# Fitting a helical minibinder to a DUF1801 protein

Lysine and arginine pose an awkward problem for a binder, because each offers a greasy stalk that ends in a positive charge. On the target here, a DUF1801 domain-containing protein from Bacillales, they lay mixed with aromatic, aliphatic and acidic side chains across a patch of strands and loops. All structures and binding outcomes below come from computation, with no experimental measurement behind them.

Target sequence: MKNGSEKPVKKKLTGPEQVEEFMGKLQHPLKEEIEEVRKIILSSDTRITEQIKWNAPSYLVDNDDRITFNLKGKGFFRLVFHCGAKVNPEAKNEPLFVDHTGLLEWQANDRAIVKFSEKDDIKAKEDGLRTVISEWIKATC

Starting binder, 66 residues: SEAEEKAREYKRILAILQAMERRLRKMLKQVKDPGERRALQKLLEAVRWLQVNVRQLIKDPEAAIQ

The binder met the target mainly through its second helix. Each variant was made from the working design, the best so far, and compared with it. Mutations always refer to the binder.

## E45Y+R55L

Binder Glu45 formed a salt bridge with target Lys53 and touched Trp54, Gly84 and Ala85, while binder Arg55 rested against target Gln107. E45Y+R55L was predicted to destabilize the complex severely. No reliable pose emerged, so losing the salt bridge was only one possible cause.

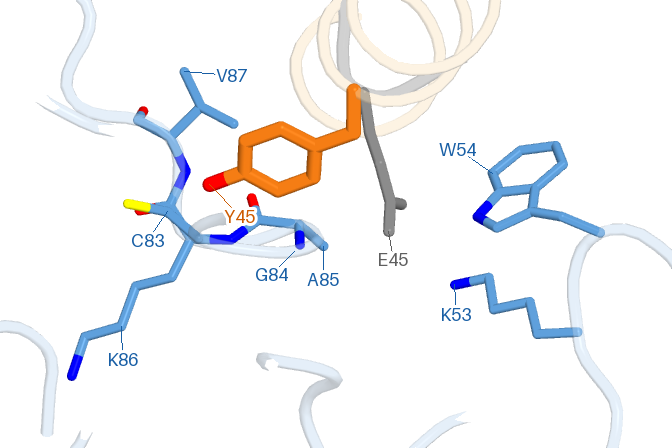
E45Y laid onto the earlier pose near target Lys53 and Trp54, with the old side chain gray, the new one orange and target residues blue. Only one of the repeated predictions is pictured each time, with dashes for its possible hydrogen bonds; the text follows the consensus of the predictions, so the two can differ.

## Q41W+W49M+R55D+A63N

Binder Trp49 lay against target Trp54, Thr68 and Val80, and Arg55 sat near the like-charged target Arg111. Gln41 and Ala63 only grazed target loops. Predicted affinity stood about level with that of the working design, which was retained.

Met49 touched target Trp54 and His82, Asp55 paired with Arg111, Trp41 met Ala85 and Lys86, and Asn63 met Phe76. Gains and losses may have cancelled.

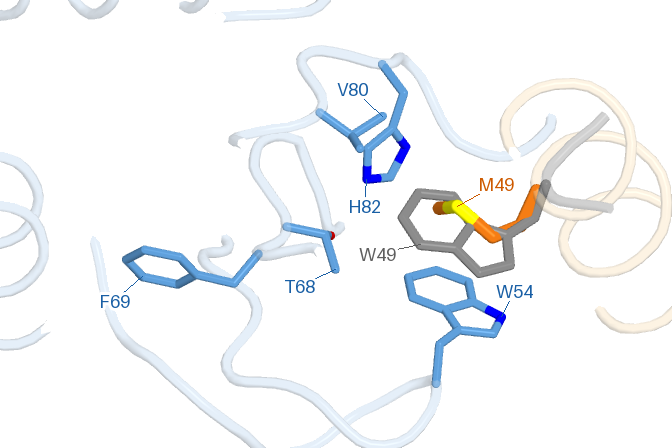
W49M among target Trp54, Thr68, Val80 and His82.

## Q56E

Binder Gln56 leaned against target Arg78. By the model's reckoning, Q56E was a stronger binder, and it became the working design.

Glu56 kept that contact and added a salt bridge to Arg78. Glutamate is nearly the same shape as glutamine, so it probably supplied a complementary charge without disturbing the fit.

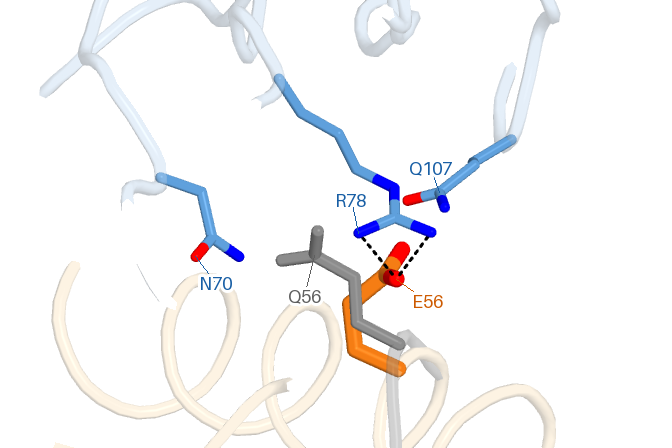
Q56E beside target Arg78, Asn70 and Gln107.

## Q41E+N53D+A63M

Binder Gln41 skimmed target Ala85 and Val87, Asn53 skimmed Asn70, and Ala63 skimmed Gly73. Modelled with the target, this variant seemed a far weaker binder. It had no dependable pose, and the faint original contacts did not explain why.

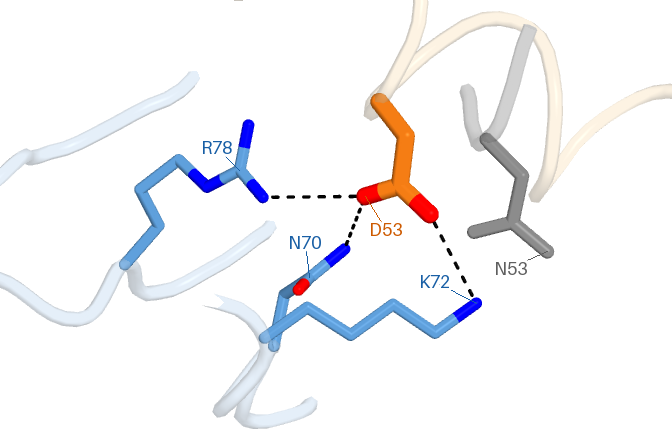
N53D near target Asn70, Lys72 and Arg78.

## L28F+A46L+R48D

Binder Arg48 made a salt bridge with target Asp110 and a backbone hydrogen bond with Arg111. Ala46 touched target Trp54, and Leu28 brushed Val87. Against the working design, the variant likely lost heavily on predicted binding.

The model could not place it with confidence. An aspartate might have repelled target Asp110, or a leucine crowded Trp54, but neither mutation was tested alone.

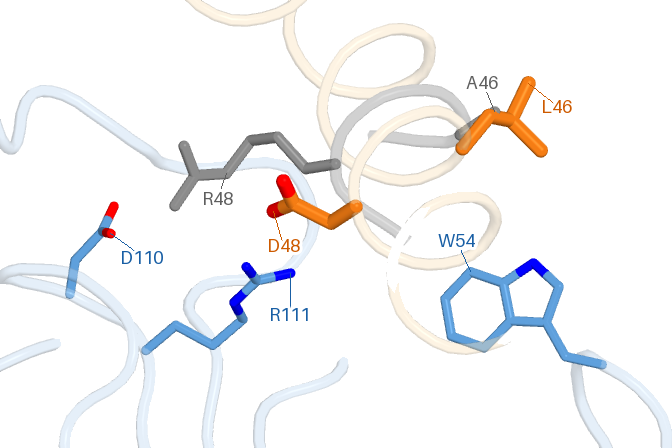
R48D and A46L with target Trp54, Asp110 and Arg111.

## W49M

The broad ring of binder Trp49 covered target Trp54, Thr68 and Val80. On its own, W49M was predicted to destabilize the complex greatly.

Met49 reached target Trp54 and His82 but left Thr68 and Val80, and binder Arg48 lost its backbone hydrogen bond. New salt bridges from the first helix did not compensate. In these surroundings, the slimmer side chain probably filled the hydrophobic patch less well.

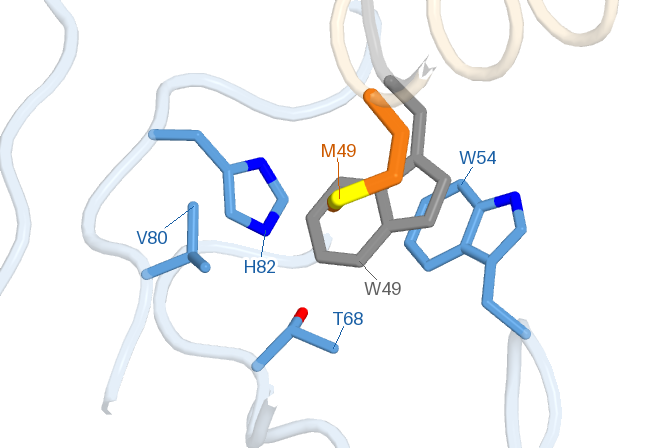
W49M with target Trp54, Thr68, Val80 and His82.

## L44I+R48I+W49M+N53D

Binder Leu44 touched target Val87, and Arg48 paired with Asp110 while lying close to the positive Arg111. Trp49 still covered the hydrophobic patch, and Asn53 hardly reached target Asn70. Predicted affinity rose above that of the working design, and all four mutations were carried forward.

The pose shifted. Ile44 met target Ala85, Ile48 lay against Arg111, and Met49 touched Trp54 and His82. Asp53 gained a hydrogen bond to target Asn70 and a salt bridge to Lys72, while binder Glu21 paired with Arg111. Better charge matching plausibly helped, though no single mutation could be credited. W49M, so costly alone, was acceptable in this company.

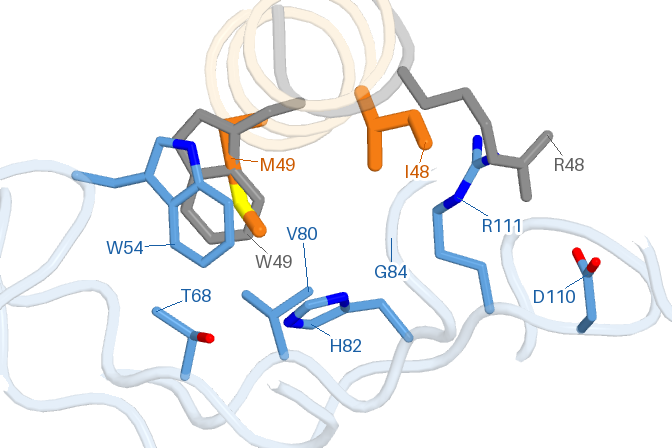
W49M and R48I near target Trp54, His82, Asp110 and Arg111.

## I48V+R55D+I65T

Binder Ile48 touched target Arg111, Arg55 hydrogen-bonded to the backbone of Gln107, and Ile65 grazed Gly73. The model rated the variant a weaker binder.

Val48 still touched target Arg111 and Asp55 hydrogen-bonded to Gln107, but Thr65 made no lasting contact. The shorter side chains may have buried less surface.

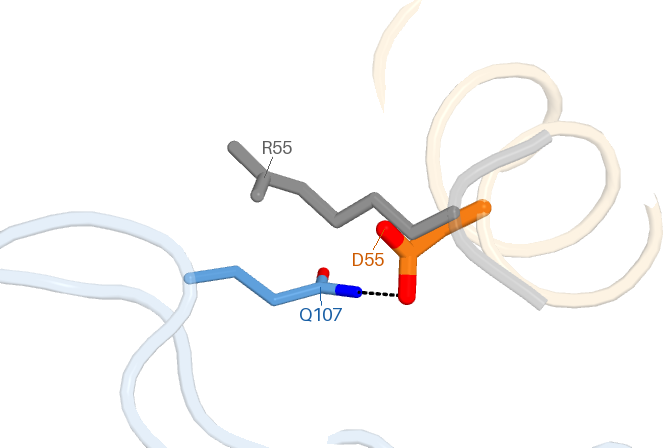
R55D beside target Gln107.

## E45L+A64Y

Binder Glu45 paired with target Lys53, and Ala64 lightly touched Lys72 and Gly73. In the modelled complex, the variant seemed no different as a binder, and it was not adopted.

Leu45 traded the salt bridge for nonpolar contact with target Lys53 and His82. Tyr64 lay across target Lys72, Gly73 and Phe76 and hydrogen-bonded to Arg78. These additions may have offset the lost charge pair.

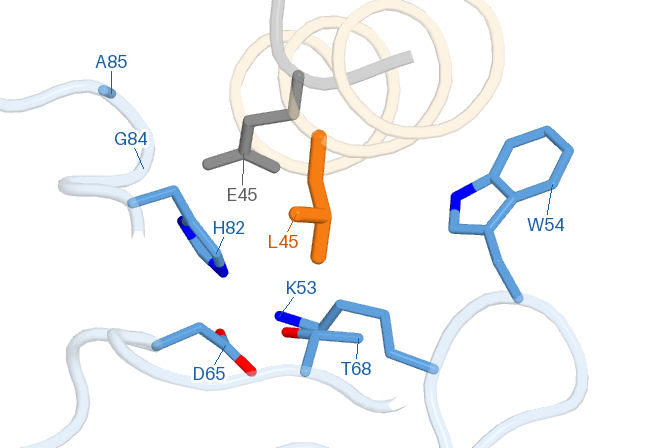
E45L among target Lys53, Trp54 and His82.

## E45A

Besides its salt bridge to target Lys53, binder Glu45 touched Trp54 and Gly84. Against the working design, E45A likely lost on predicted binding.

Ala45 kept only the contact with target Trp54. Unlike leucine, it offered little bulk in place of the charge, which suggested that glutamate contributed through its charge, its reach or both.

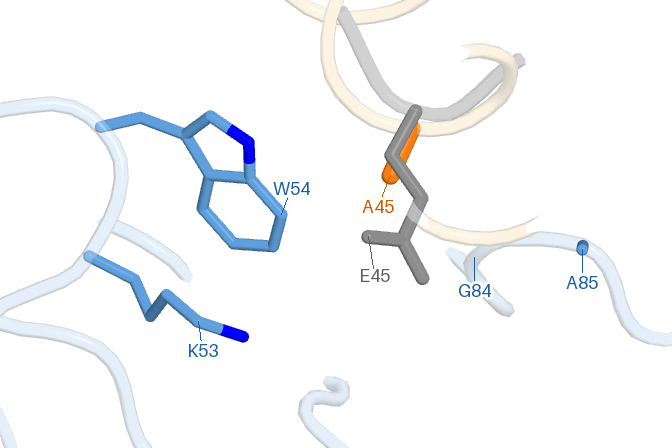
E45A near target Lys53, Trp54 and Gly84.

## R25V+I48Y+A63S+Q66Y

Binder Arg25 hydrogen-bonded to the target backbone at Gly84 and Ala85, and Ile48 rested on Arg111. Ala63 had no steady partner, and Gln66 brushed target Lys72. The combination was predicted to destabilize the complex sharply.

Val25 could not make those hydrogen bonds. Tyr48 reached target Val80, His82 and Gln107 as well as Arg111, but the pose moved, and binder Glu45, Gln51 and Arg55 lost polar interactions. The large ring may have pushed the helix out of place.

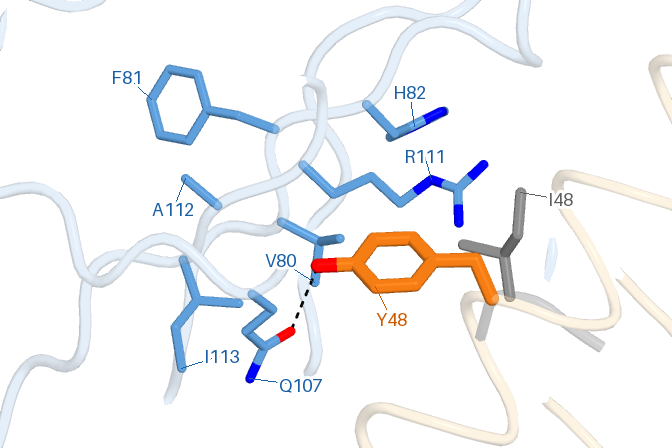
I48Y among target Val80, His82, Gln107 and Arg111.

## E45D+E56R

Binder Glu45 paired with target Lys53, and Glu56 now paired with both Arg78 and Lys115. Predicted affinity fell far below that of the working design.

The pose changed and these salt bridges vanished. Asp45 was apparently too short to reach target Lys53, while Arg56 set a positive charge beside Arg78. Both probably contributed.

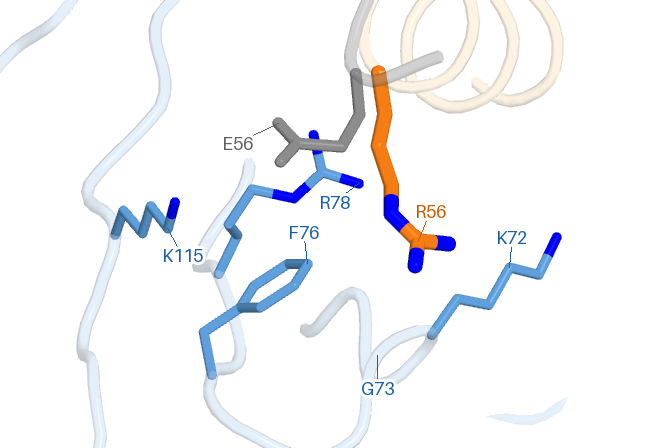
E56R near target Phe76, Arg78 and Lys115.

## E45Q+I48L+A63G+Q66E

Binder Glu45 held target Lys53 and Ile48 touched Arg111, while Ala63 and Gln66 made little or no contact. By the model's reckoning, the variant was a much weaker binder.

Gln45 reduced the salt bridge to a hydrogen bond. Leu48 touched target Gly84 and Arg111, and Glu66 touched Lys74. The missing charge may have mattered, but these modest changes did not explain so large a drop.

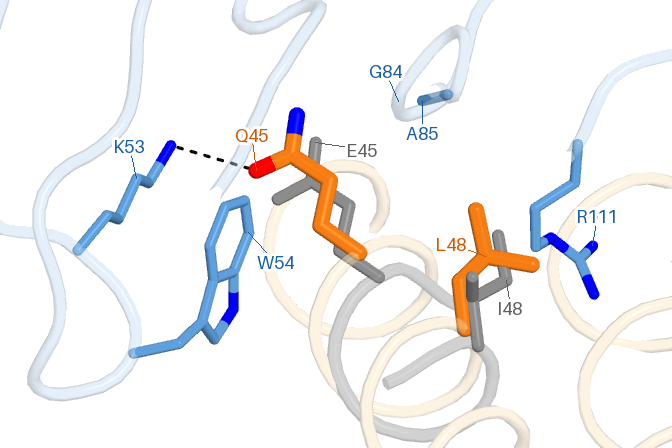
E45Q and I48L with target Lys53, Trp54, Gly84 and Arg111.

## Q41E+D60N+I65L

Binder Gln41 touched target Ala85. In the binder's tail, Asp60 had no regular partner and Ile65 skimmed target Gly73. Modelled in complex, the variant seemed a stronger binder, and it became the working design.

Glu41 stayed against target Ala85, Asn60 grazed Lys115, and Leu65 settled against Lys72. Leucine suits a lysine's hydrocarbon stalk, which offered a plausible but untested explanation.

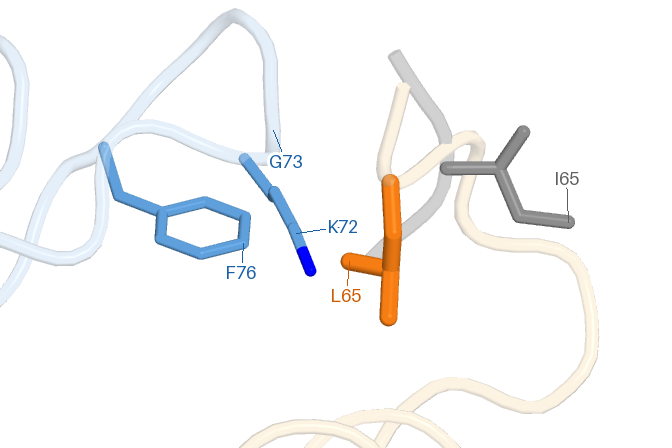
I65L beside target Lys72, Gly73 and Phe76.

## E56D

Binder Glu56 touched target Phe76 and formed salt bridges with Arg78 and Lys115. Against the working design, E56D likely lost on predicted binding.

Asp56 kept target Arg78 but lost Phe76 and Lys115, and binder Leu65 slipped off Lys72. With the charge unchanged, the missing methylene pointed to reach as the cause.

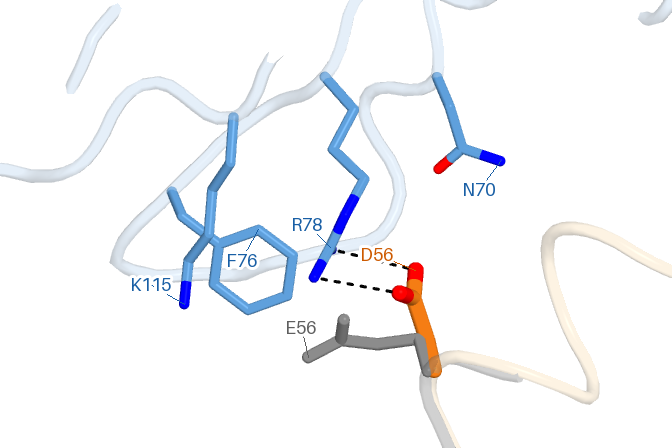
E56D near target Phe76, Arg78 and Lys115.

## A39S+V47A

Binder Ala39 and Val47 sat in the second helix, neither in steady contact with the target. A39S+V47A was predicted to stabilize the complex, and both mutations were kept.

The new residues made no steady contact either. Binder Ile48 gained contact with target Gly84, while Arg38 approached the like-charged Lys53. The helix may have adjusted subtly, but the contacts left the gain unexplained.

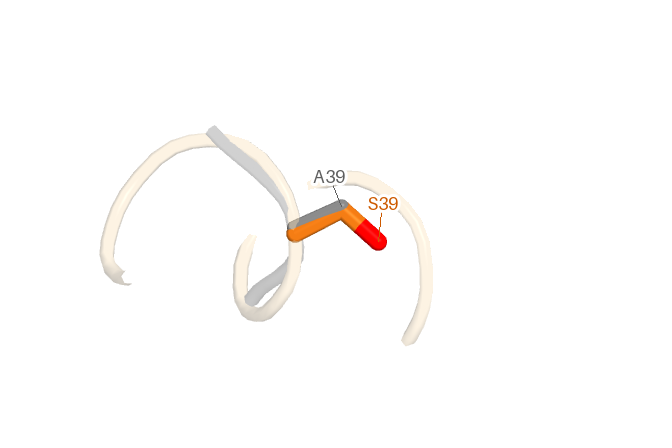
A39S, with no target residue close enough to be drawn.

## E41K+I48F+M49I+V52K

Binder Glu41 touched target Ala85, Ile48 touched Gly84 and Arg111, Met49 touched Trp54 and His82, and Val52 touched Val80. Predicted affinity stood far below that of the working design.

No trustworthy pose was found. Burying lysine against target Val80 could have been costly, as could a bulky ring at binder position 48, but the causes could not be separated.

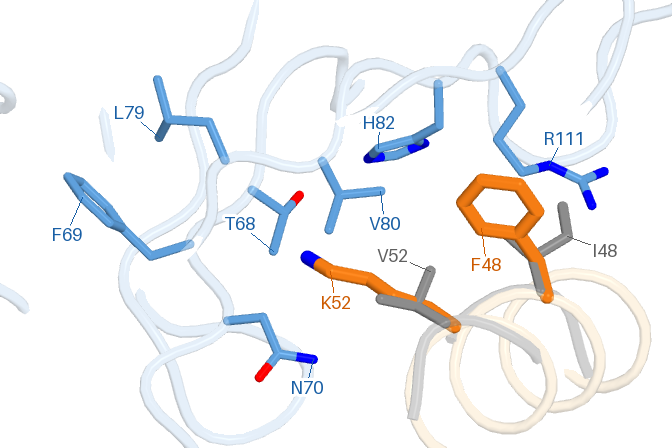
I48F and V52K laid onto the earlier pose near target Val80, His82 and Arg111.

## The final design

The best design was the A39S+V47A variant, which carried A39S+Q41E+L44I+V47A+R48I+W49M+N53D+Q56E+D60N+I65L relative to the start. It had a confidently modelled interface and was predicted to bind far better than the starting binder.

Final sequence: SEAEEKAREYKRILAILQAMERRLRKMLKQVKDPGERRSLEKLIEAAIMLQVDVRELIKNPEAALQ

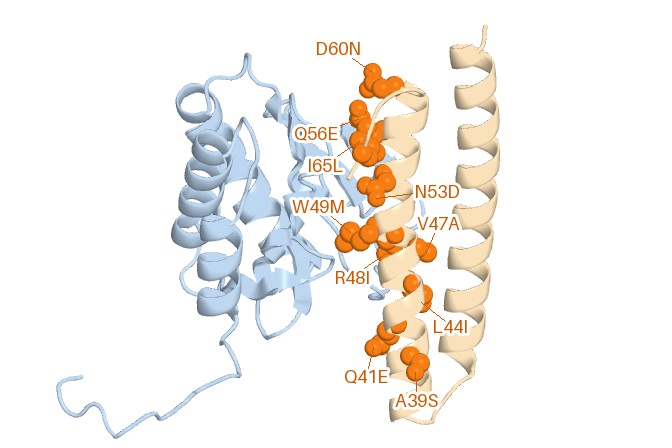
The final complex, with the target pale blue, the binder pale orange and side chains that differ from the start as orange spheres.

## What this target wants from a binder

The predictions favored a helix with a hydrophobic middle, flanked by acids that reach the target's positive charges. The clearest case was glutamate at binder position 56, facing target Arg78 and Lys115, where it beat both glutamine and aspartate. Glutamate at 45, facing target Lys53, beat alanine, and leucine there broke even only in a variant that also had Tyr64. Asp53, facing target Asn70 and Lys72, fitted the pattern but was never tested alone.

In the middle, the favored designs set binder Ile48 against target Arg111, Met49 against Trp54 and His82, and Val52 against Val80. Methionine was acceptable only with other mutations, and replacing Trp49 alone was strongly disfavored. At the edges, binder Arg25 and Arg55 held the target backbone, Glu21 and Gln51 engaged Arg111, Lys59 paired with Glu105, and Leu65 covered Lys72.

The predictions argued against shortening the acids at binder positions 45 and 56. On weaker evidence from combined mutations, they also disfavored a positive charge at 52 or 56, an aromatic ring at 48, and the loss of Arg25.